# Substitutions in a minibinder against catechol 2,3-dioxygenase

Target, a bacterial catechol 2,3-dioxygenase (possibly one domain of it): MDLKLHHVNYSTKNVKALSDFYKSLFNLTPAHAGAHTQIVSQGYDGQVEFLTDGTTEFHIAPQDLGVAFRTKQSLNPLDRGHIAFRTDDIEAFKTMLNEKGIQFADYGVWAVGGWYQIFLQDPDGTIIEVHQVDYKEAG

Starting binder, 92 residues: SKKKLKKLLKKVFKENKEIIKNFLKQKFGVDFDDKQMDKALKILMKKLGKKLKKMGFDVNDPKAKKKIDKELEKMAVNMDEEEFEEIRKEVQ

A model of the two together, with the target as the first chain:
């Protein structure tokens, strides 16, 4: 399976201020028009700003401390944010985690259409997303 | 009744033990072991039970469990460092 760094998520109390900061100083622009369709009905309804420098995405998301309670998940990816890796085989990645005894929160296709998302922690408690795009897309 | 409310609270807190444990770790940086978590859940369940009694909570409401889930979320997200330290001192 392939694994590539895809984006950083910064969960914030003030999306406009943070987005304006990065756009102004680092010339970030909206990621592909229409590239990301949010699902807002599954326990997180924050409106995310998807930015890019042309190579890497920077997701400016409203902080929401209650997500794990509402989704009945063990981890909250919208507390302080997370780093995210993209894979071509999320099921192989989950199998590897289970074989190693590493716990993860299995969100499924959750906040972004077509993305199968899971979340885990590194040894310092940093939240890591791993996702596969175009998951179970039947057209 | 008081017995029915206590039983429902125990069910809700048991179902949410891992969620609460990880919430406390993410917000306050403390990773309680199982014995400490059991003590912490008892403290939190007692606090929520008192709040529900003051609200005149109807345990016979068909949506009673969903309402308790929501009140648990509110109690957790509103917990400050002083309240957390009181819990930490009690369980350690």
């Amino acid at each position: 399976m392939d694994l590539k760094l895809h984006h950083v998520n910064y969960s914030t109390k003030n999306v406009k201020a943070l987005s304006d900061f990065y756009k102004s100083l680092f010339n970030l622009t909206p990621a592909h028009a229409g590239a990301h369709t949010q699902i807002v009905s599954q326990g997180y309804d924050g409106q995310v700003e998807f930015l890019t420098d042309g190579t890497t995405e920077f997701h400016i998301a409203p902080q929401d401390l209650g997500v794990a309670f509402r989704t009945k998940q063990s981890l909250n990816p919208l507390d302080r944010g997370h780093i995210a890796f993209r894979t071509d085989d999320i099921e192989a990645f989950k199998t590897m985690l289970n074989e190693k005894g590493i716990q993860f929160a299995d969100y499924g296709v959750w906040a972004v259409g077509g993305w199968y998302q899971i979340f885990l922690q590194d040894p310092d408690g940093t939240i890591i997303e791993v996702h596969q795009v175009d998951y179970k897309e039947a057209g | 009744s008081k017995k029915k409310l206590k039983k429902l609270l125990k069910k809700v807190f048991k179902e949410n033990k891992e969620i609460i444990k990880n919430f406390l770790k993410q917000k306050f940086g403390v990773d309680f072991d199982d014995k400490q978590m059991d003590k912490a859940l008892k403290i939190l369940m007692k606090k929520l039970g008192k709040k529900l009694k003051k609200m005149g909570f109807d345990v016979n409401d068909p949506k009673a469990k969903k309402k308790i889930d929501k009140e648990l979320e509110k109690m957790a997200v509103n917990m400050d460092e002083e309240e957390f330290e009181e819990i930490r001192k009690e369980v350690q």

The site comprised a short target helix carrying G66, A68, F69 and R70, loop residues including L65, K72 to N76, D79 and R80, and a strand-and-turn region from Q121 to I127. The binder met it with helices 1 and 3.

Every verdict on binding comes from a prediction of the interface, and the structures too were computed rather than measured. Each round was built on and compared with the template, meaning the best design so far. Substitutions always refer to the binder.

## Round 1: I19->E

This was predicted to be deleterious. In helix 1, I19 had packed against target A68, F69 and K72. Glutamate lost A68, and two other links disappeared: binder K25 to target Q121, and binder D69 to target K72. A carboxylate probably suited this largely nonpolar patch poorly, even with a lysine nearby.

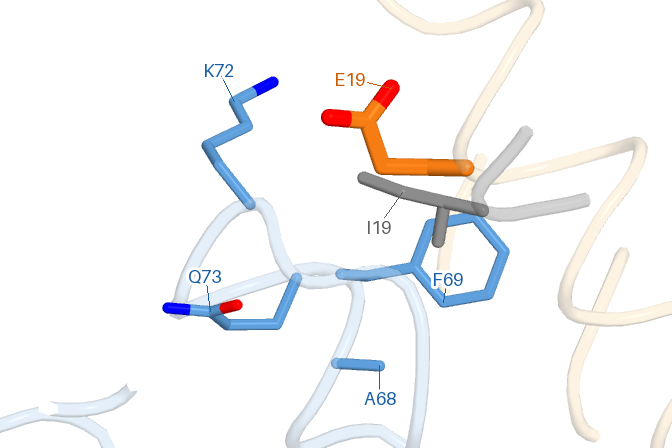
I19->E beside target A68, F69, K72 and Q73, with the old side chain gray, the new one orange and target residues blue. Each close-up shows one of several predicted models, with close polar atoms joined by dashes; the discussion ignores those that don't recur across predictions.

## Round 2: F23->Y

Tyrosine at this helix 1 position was predicted to be strongly deleterious. Both rings packed against target F69, so the contacts do not explain the drop. The added hydroxyl may have been hard to accommodate.

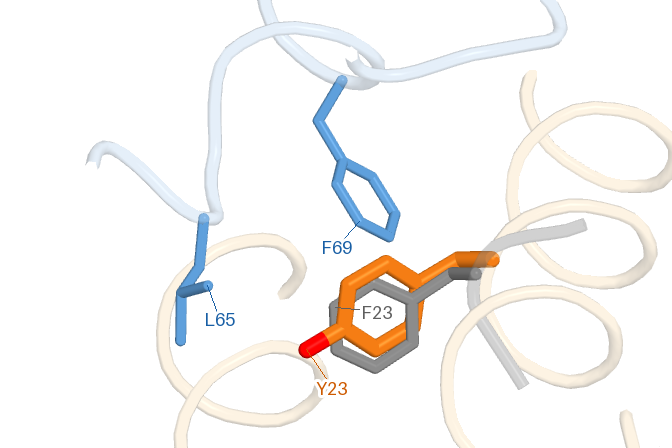
F23->Y with target L65 and F69.

## Round 3: D69->N

The prediction here was neutral. Binder D69, in helix 3, traded its salt bridge with target K72 for a hydrogen bond, suggesting that an uncharged polar partner was enough. The template stayed unchanged.

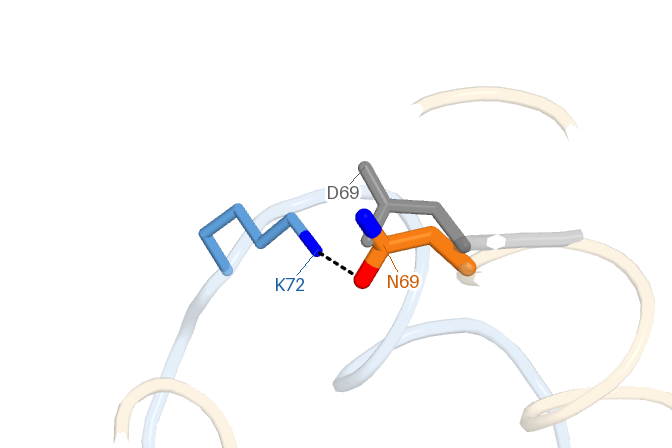
D69->N with target K72.

## Round 4: E73->A

A strongly deleterious effect was predicted. E73 in helix 3 had lain against target G66, F69 and R70 while forming a salt bridge with R70. Alanine has neither that reach nor that charge, though the complex could no longer be modelled reliably enough to show what happened.

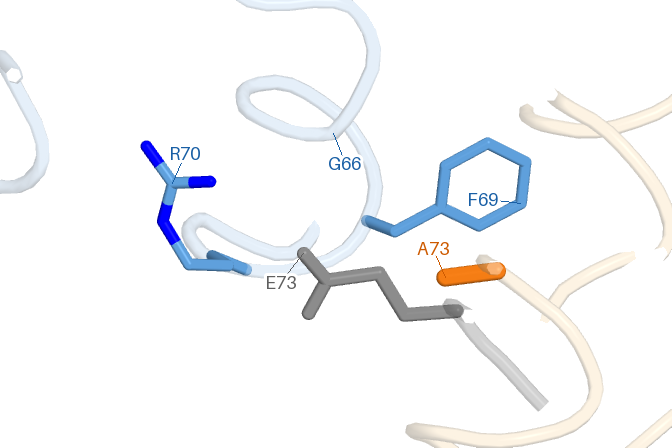
E73->A with target G66, F69 and R70.

## Round 5: N22->G + E73->W

Together these were predicted to be strongly deleterious. N22 in helix 1 had hydrogen-bonded to the target S74 backbone and packed against S74 and L75, which glycine only grazed. Tryptophan still covered target G66 and F69 but lost R70. Binder I20 also left F69, while K25 and Q26 gained packing on target Q121 and I127. Either substitution could have been responsible.

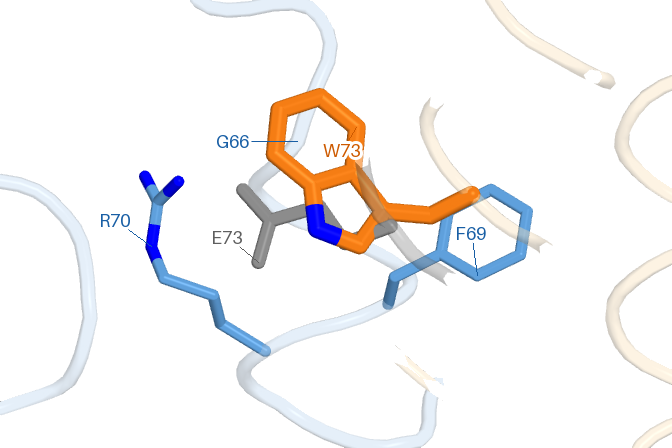
E73->W with target G66, F69 and R70.

## Round 6: I19->Y + F23->L

This pair also came out as strongly deleterious in the prediction. Both original residues had touched target F69, with I19 reaching A68 and K72 too. Reshaping both may have spoiled the fit, but the variant gave no trustworthy binding arrangement to inspect.

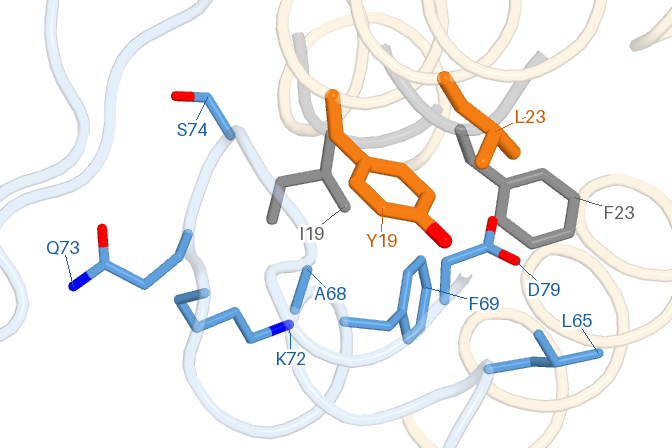
I19->Y + F23->L with target residues including A68, F69 and K72.

## Round 7: A40->V + A76->M

The combination was predicted to be beneficial and became the template. Position 40, in helix 2, made no lasting target contact as either residue. Position 76, in helix 3, packed against target F69 before and after. The longer, flexible methionine plausibly fitted the ring more closely, although valine could have helped through the binder's own fold.

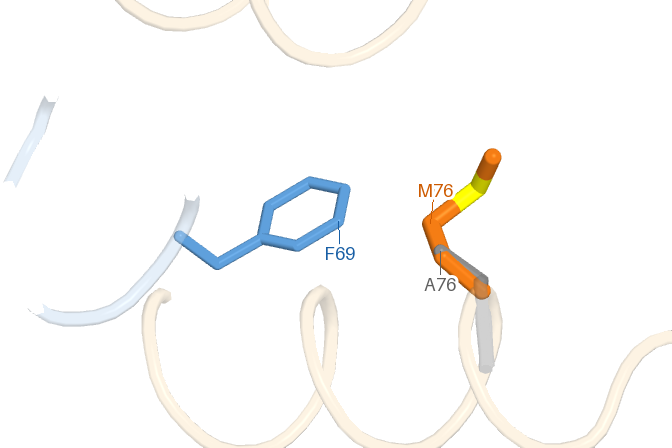
A76->M with target F69.

## Round 8: K25->R

Arginine was predicted to be beneficial and was carried forward. K25 in helix 1 had hydrogen-bonded to target Q121. R25 kept that bond, packed against Q121 and added a hydrogen bond to the P123 backbone, probably helped by the multiple donors of its guanidinium group. Binder N22 also bonded to Q121, and binder Q26 and L72 picked up packing on target I127 and F69, respectively.

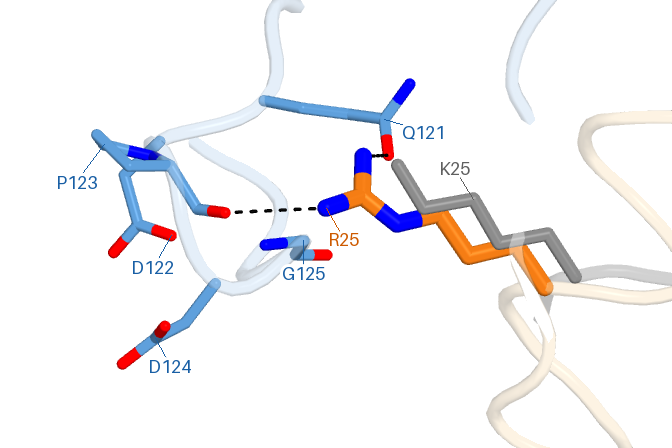
K25->R with the target stretch from Q121 to G125.

## Round 9: K27->R

This substitution, predicted to be beneficial, joined the template too. K27 in helix 1 had scarcely reached target L65 and D79. Arginine packed against L65, formed a salt bridge with D79 and hydrogen-bonded through its backbone to R80. These gains apparently outweighed sitting near the positive charge of R80.

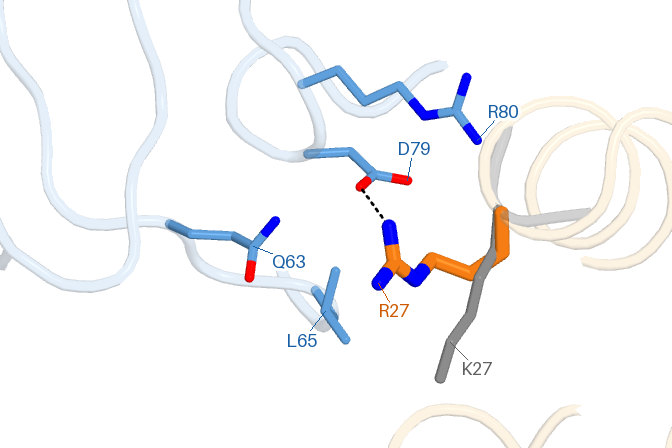
K27->R with target Q63, L65, D79 and R80.

## Round 10: N22->R + D69->V

The predicted effect was strongly deleterious. N22 had linked the target S74 backbone to Q121 while touching L75, and binder D69 had paired with target K72. Arginine may have been too large, and valine has no polar group to offer a lysine. With no dependable model of the complex, neither explanation could be checked.

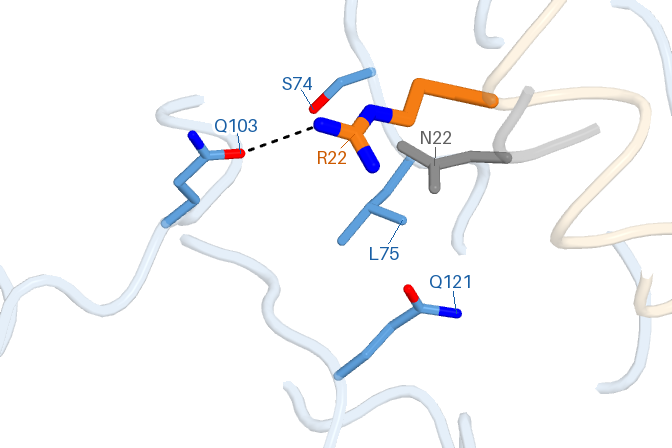
N22->R with target S74, L75, Q103 and Q121.

## Round 11: E73->G

Glycine was predicted to be deleterious. The salt bridge to target R70 and packing on G66 vanished, leaving a faint touch on F69. Binder L72 also lost F69, though N16 gained a hydrogen bond to target K72. Like alanine, glycine pointed to the value of glutamate's length and charge. Its milder penalty, on a different template, was unexplained.

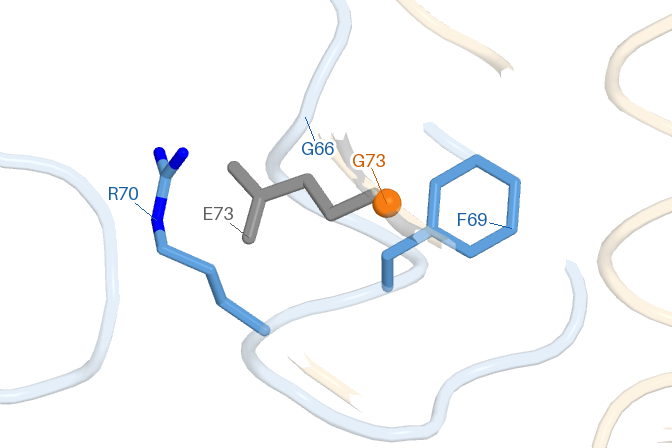
E73->G with target G66, F69 and R70.

## Round 12: E18->G + F23->M

These two were predicted to be strongly deleterious. Position 18 in helix 1 only brushed target S74 either way, and methionine retained the packing on F69. The salt bridge from binder R27 to target D79 was lost. Glycine may have loosened the helix, or methionine may have shifted it, but the contacts could not separate these possibilities.

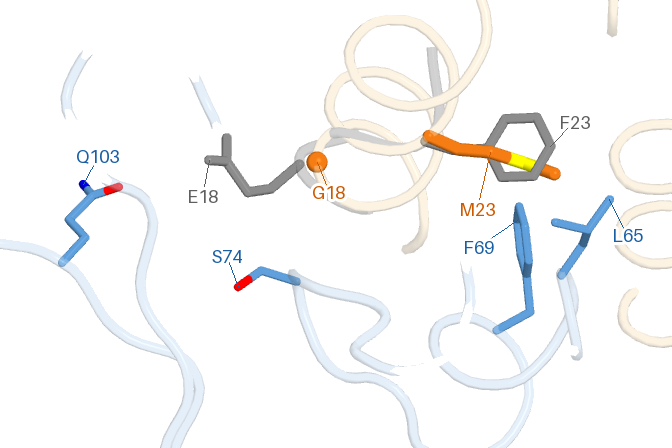
E18->G + F23->M with target L65, F69, S74 and Q103.

## Round 13: N22->S + R27->K

Prediction rated this pair strongly deleterious. Serine kept the bond to the target S74 backbone but lost L75 and Q121. Lysine undid round 9, again hardly reaching target L65 and D79. Binder R25, Q26 and L72 also lost contacts with target P123, I127 and F69, respectively. The reversion probably explained part of the drop, leaving serine's share uncertain.

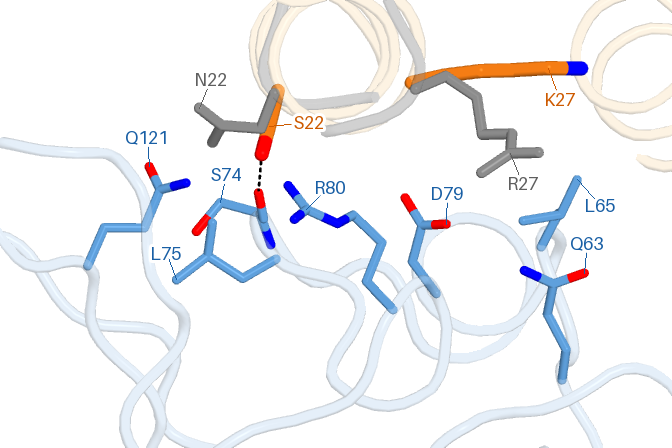
N22->S + R27->K with target residues including L65, S74, L75, D79 and Q121.

## Round 14: F23->G

Removing the ring was predicted to be neutral, and the template kept F23. Glycine gave up target F69 and just grazed D79. Binder Q26 moved its hydrogen bond from the backbone of target N76 to that of G125, and R27 lost its salt bridge to D79. The ring thus seemed dispensable in this template, although tyrosine had fared badly earlier. A poorly fitting side chain may cost more than none, but the contacts did not settle this.

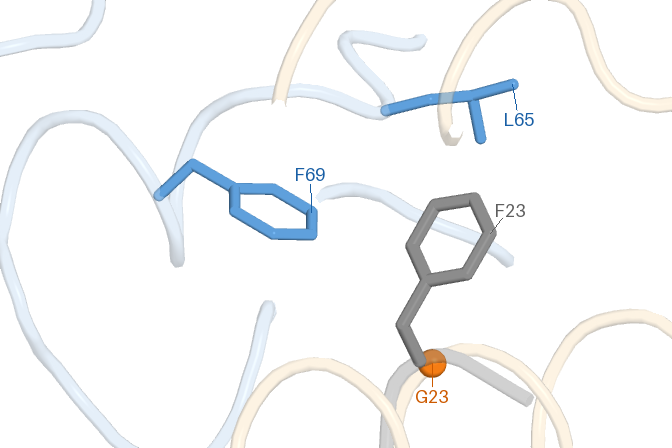
F23->G with target L65 and F69.

## Round 15: L72->Q + M76->G

A deleterious result was predicted for this helix 3 pair. Both residues had packed against target F69, and both replacements made only marginal contact. Binder I20 lost the ring too, while N16 gained a hydrogen bond to target K72. Stripping nonpolar cover from F69 was the likely cost, though neither substitution was tested alone.

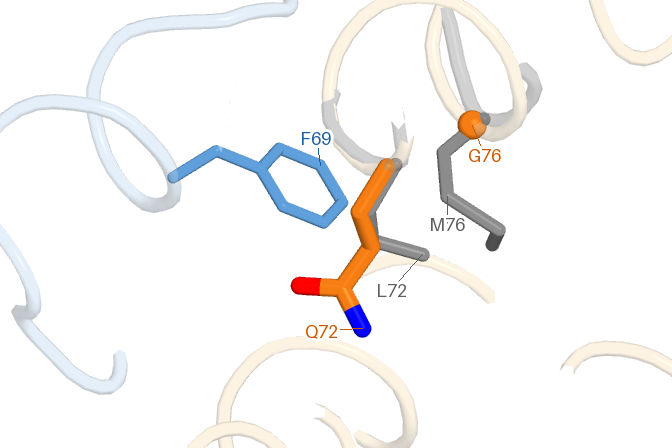
L72->Q + M76->G with target F69.

## Round 16: R25->P

Proline was predicted to be strongly deleterious. The hydrogen bonds to target Q121 and the P123 backbone disappeared, as did the contacts of binder N22 with Q121 and binder L72 with target F69. Proline lacks the donors of lysine and arginine, and it probably distorted helix 1 as well.

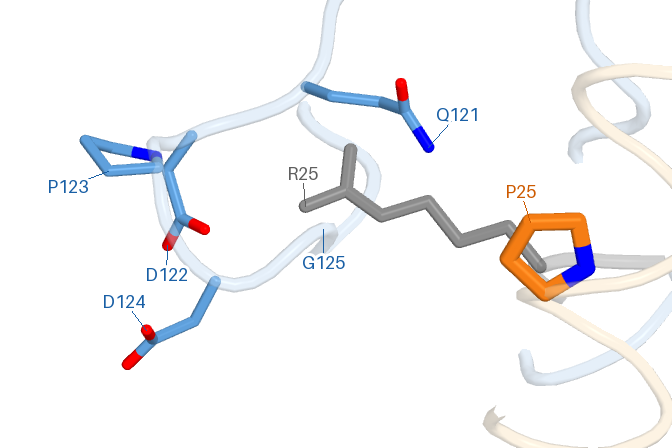
R25->P with the target stretch from Q121 to G125.

## Round 17: E18->L

This change was predicted to be neutral and was not kept. Leucine packed against target S74, which glutamate had only skimmed. A small polar residue at the interface's edge presumably offered little hydrophobic surface to bury.

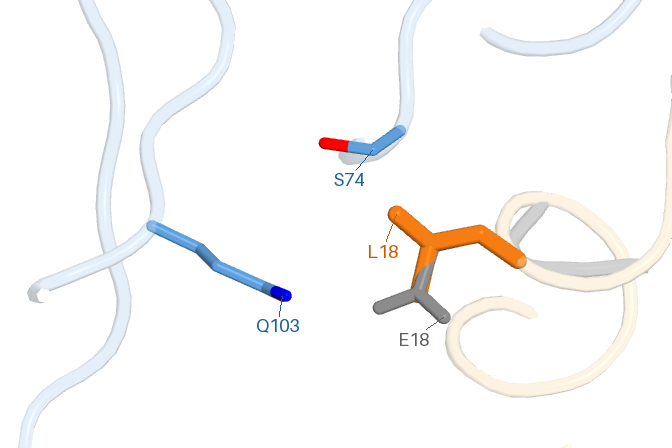
E18->L with target S74 and Q103.

## Round 18: Q26->R

The predicted outcome was neutral, so Q26 stayed in helix 1. Glutamine had hydrogen-bonded to the target N76 backbone and, through its own backbone, to R80, while packing against I127. Arginine kept I127, bonded instead to the G81 and G125 backbones, and packed against D79 with a salt bridge. Binder R27 lost its own bridge to D79, so the two arginines seemed to compete for one partner.

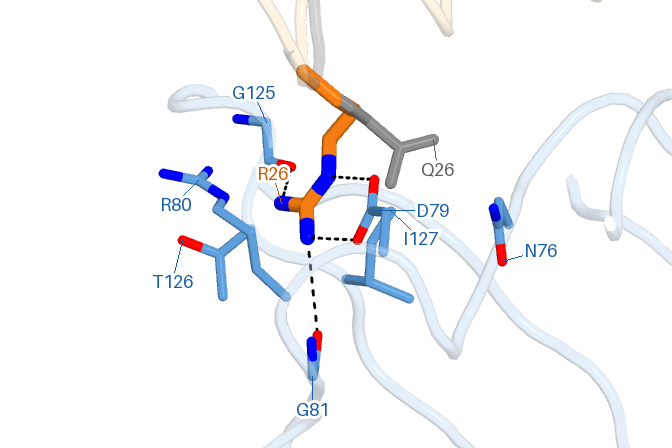
Q26->R with target residues including N76, D79, R80, G81, G125 and I127.

## The best design and what the target wants

The best design, from round 9, carried K25->R + K27->R + A40->V + A76->M. Its interface was modelled with confidence, and its predicted binding was far better than that of the starting binder.

Final sequence: SKKKLKKLLKKVFKENKEIIKNFLRQRFGVDFDDKQMDKVLKILMKKLGKKLKKMGFDVNDPKAKKKIDKELEKMMVNMDEEEFEEIRKEVQ

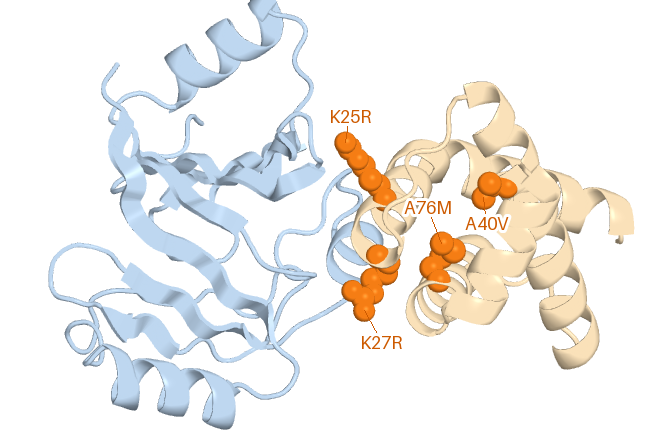
The whole final complex, with the target pale blue, the binder pale orange and side chains that differ from the start as orange spheres.

The predictions favored nonpolar cover around target F69, supplied by binder I19, I20, F23, L72 and M76, with V77 on neighboring L65. Around that patch they favored glutamate at binder position 73 for target R70, arginine at 25 for Q121 and the P123 backbone, and arginine at 27 for L65 and D79. Asparagine at 22 looked worth keeping, although it was only ever changed alongside another residue.

There was latitude for leucine at binder position 18, glycine at 23, arginine at 26 and asparagine at 69, none with a predicted gain. The predictions argued against glutamate at 19, tyrosine at 23, proline at 25, a small residue at 73, and removing the nonpolar side chains at 72 and 76 together.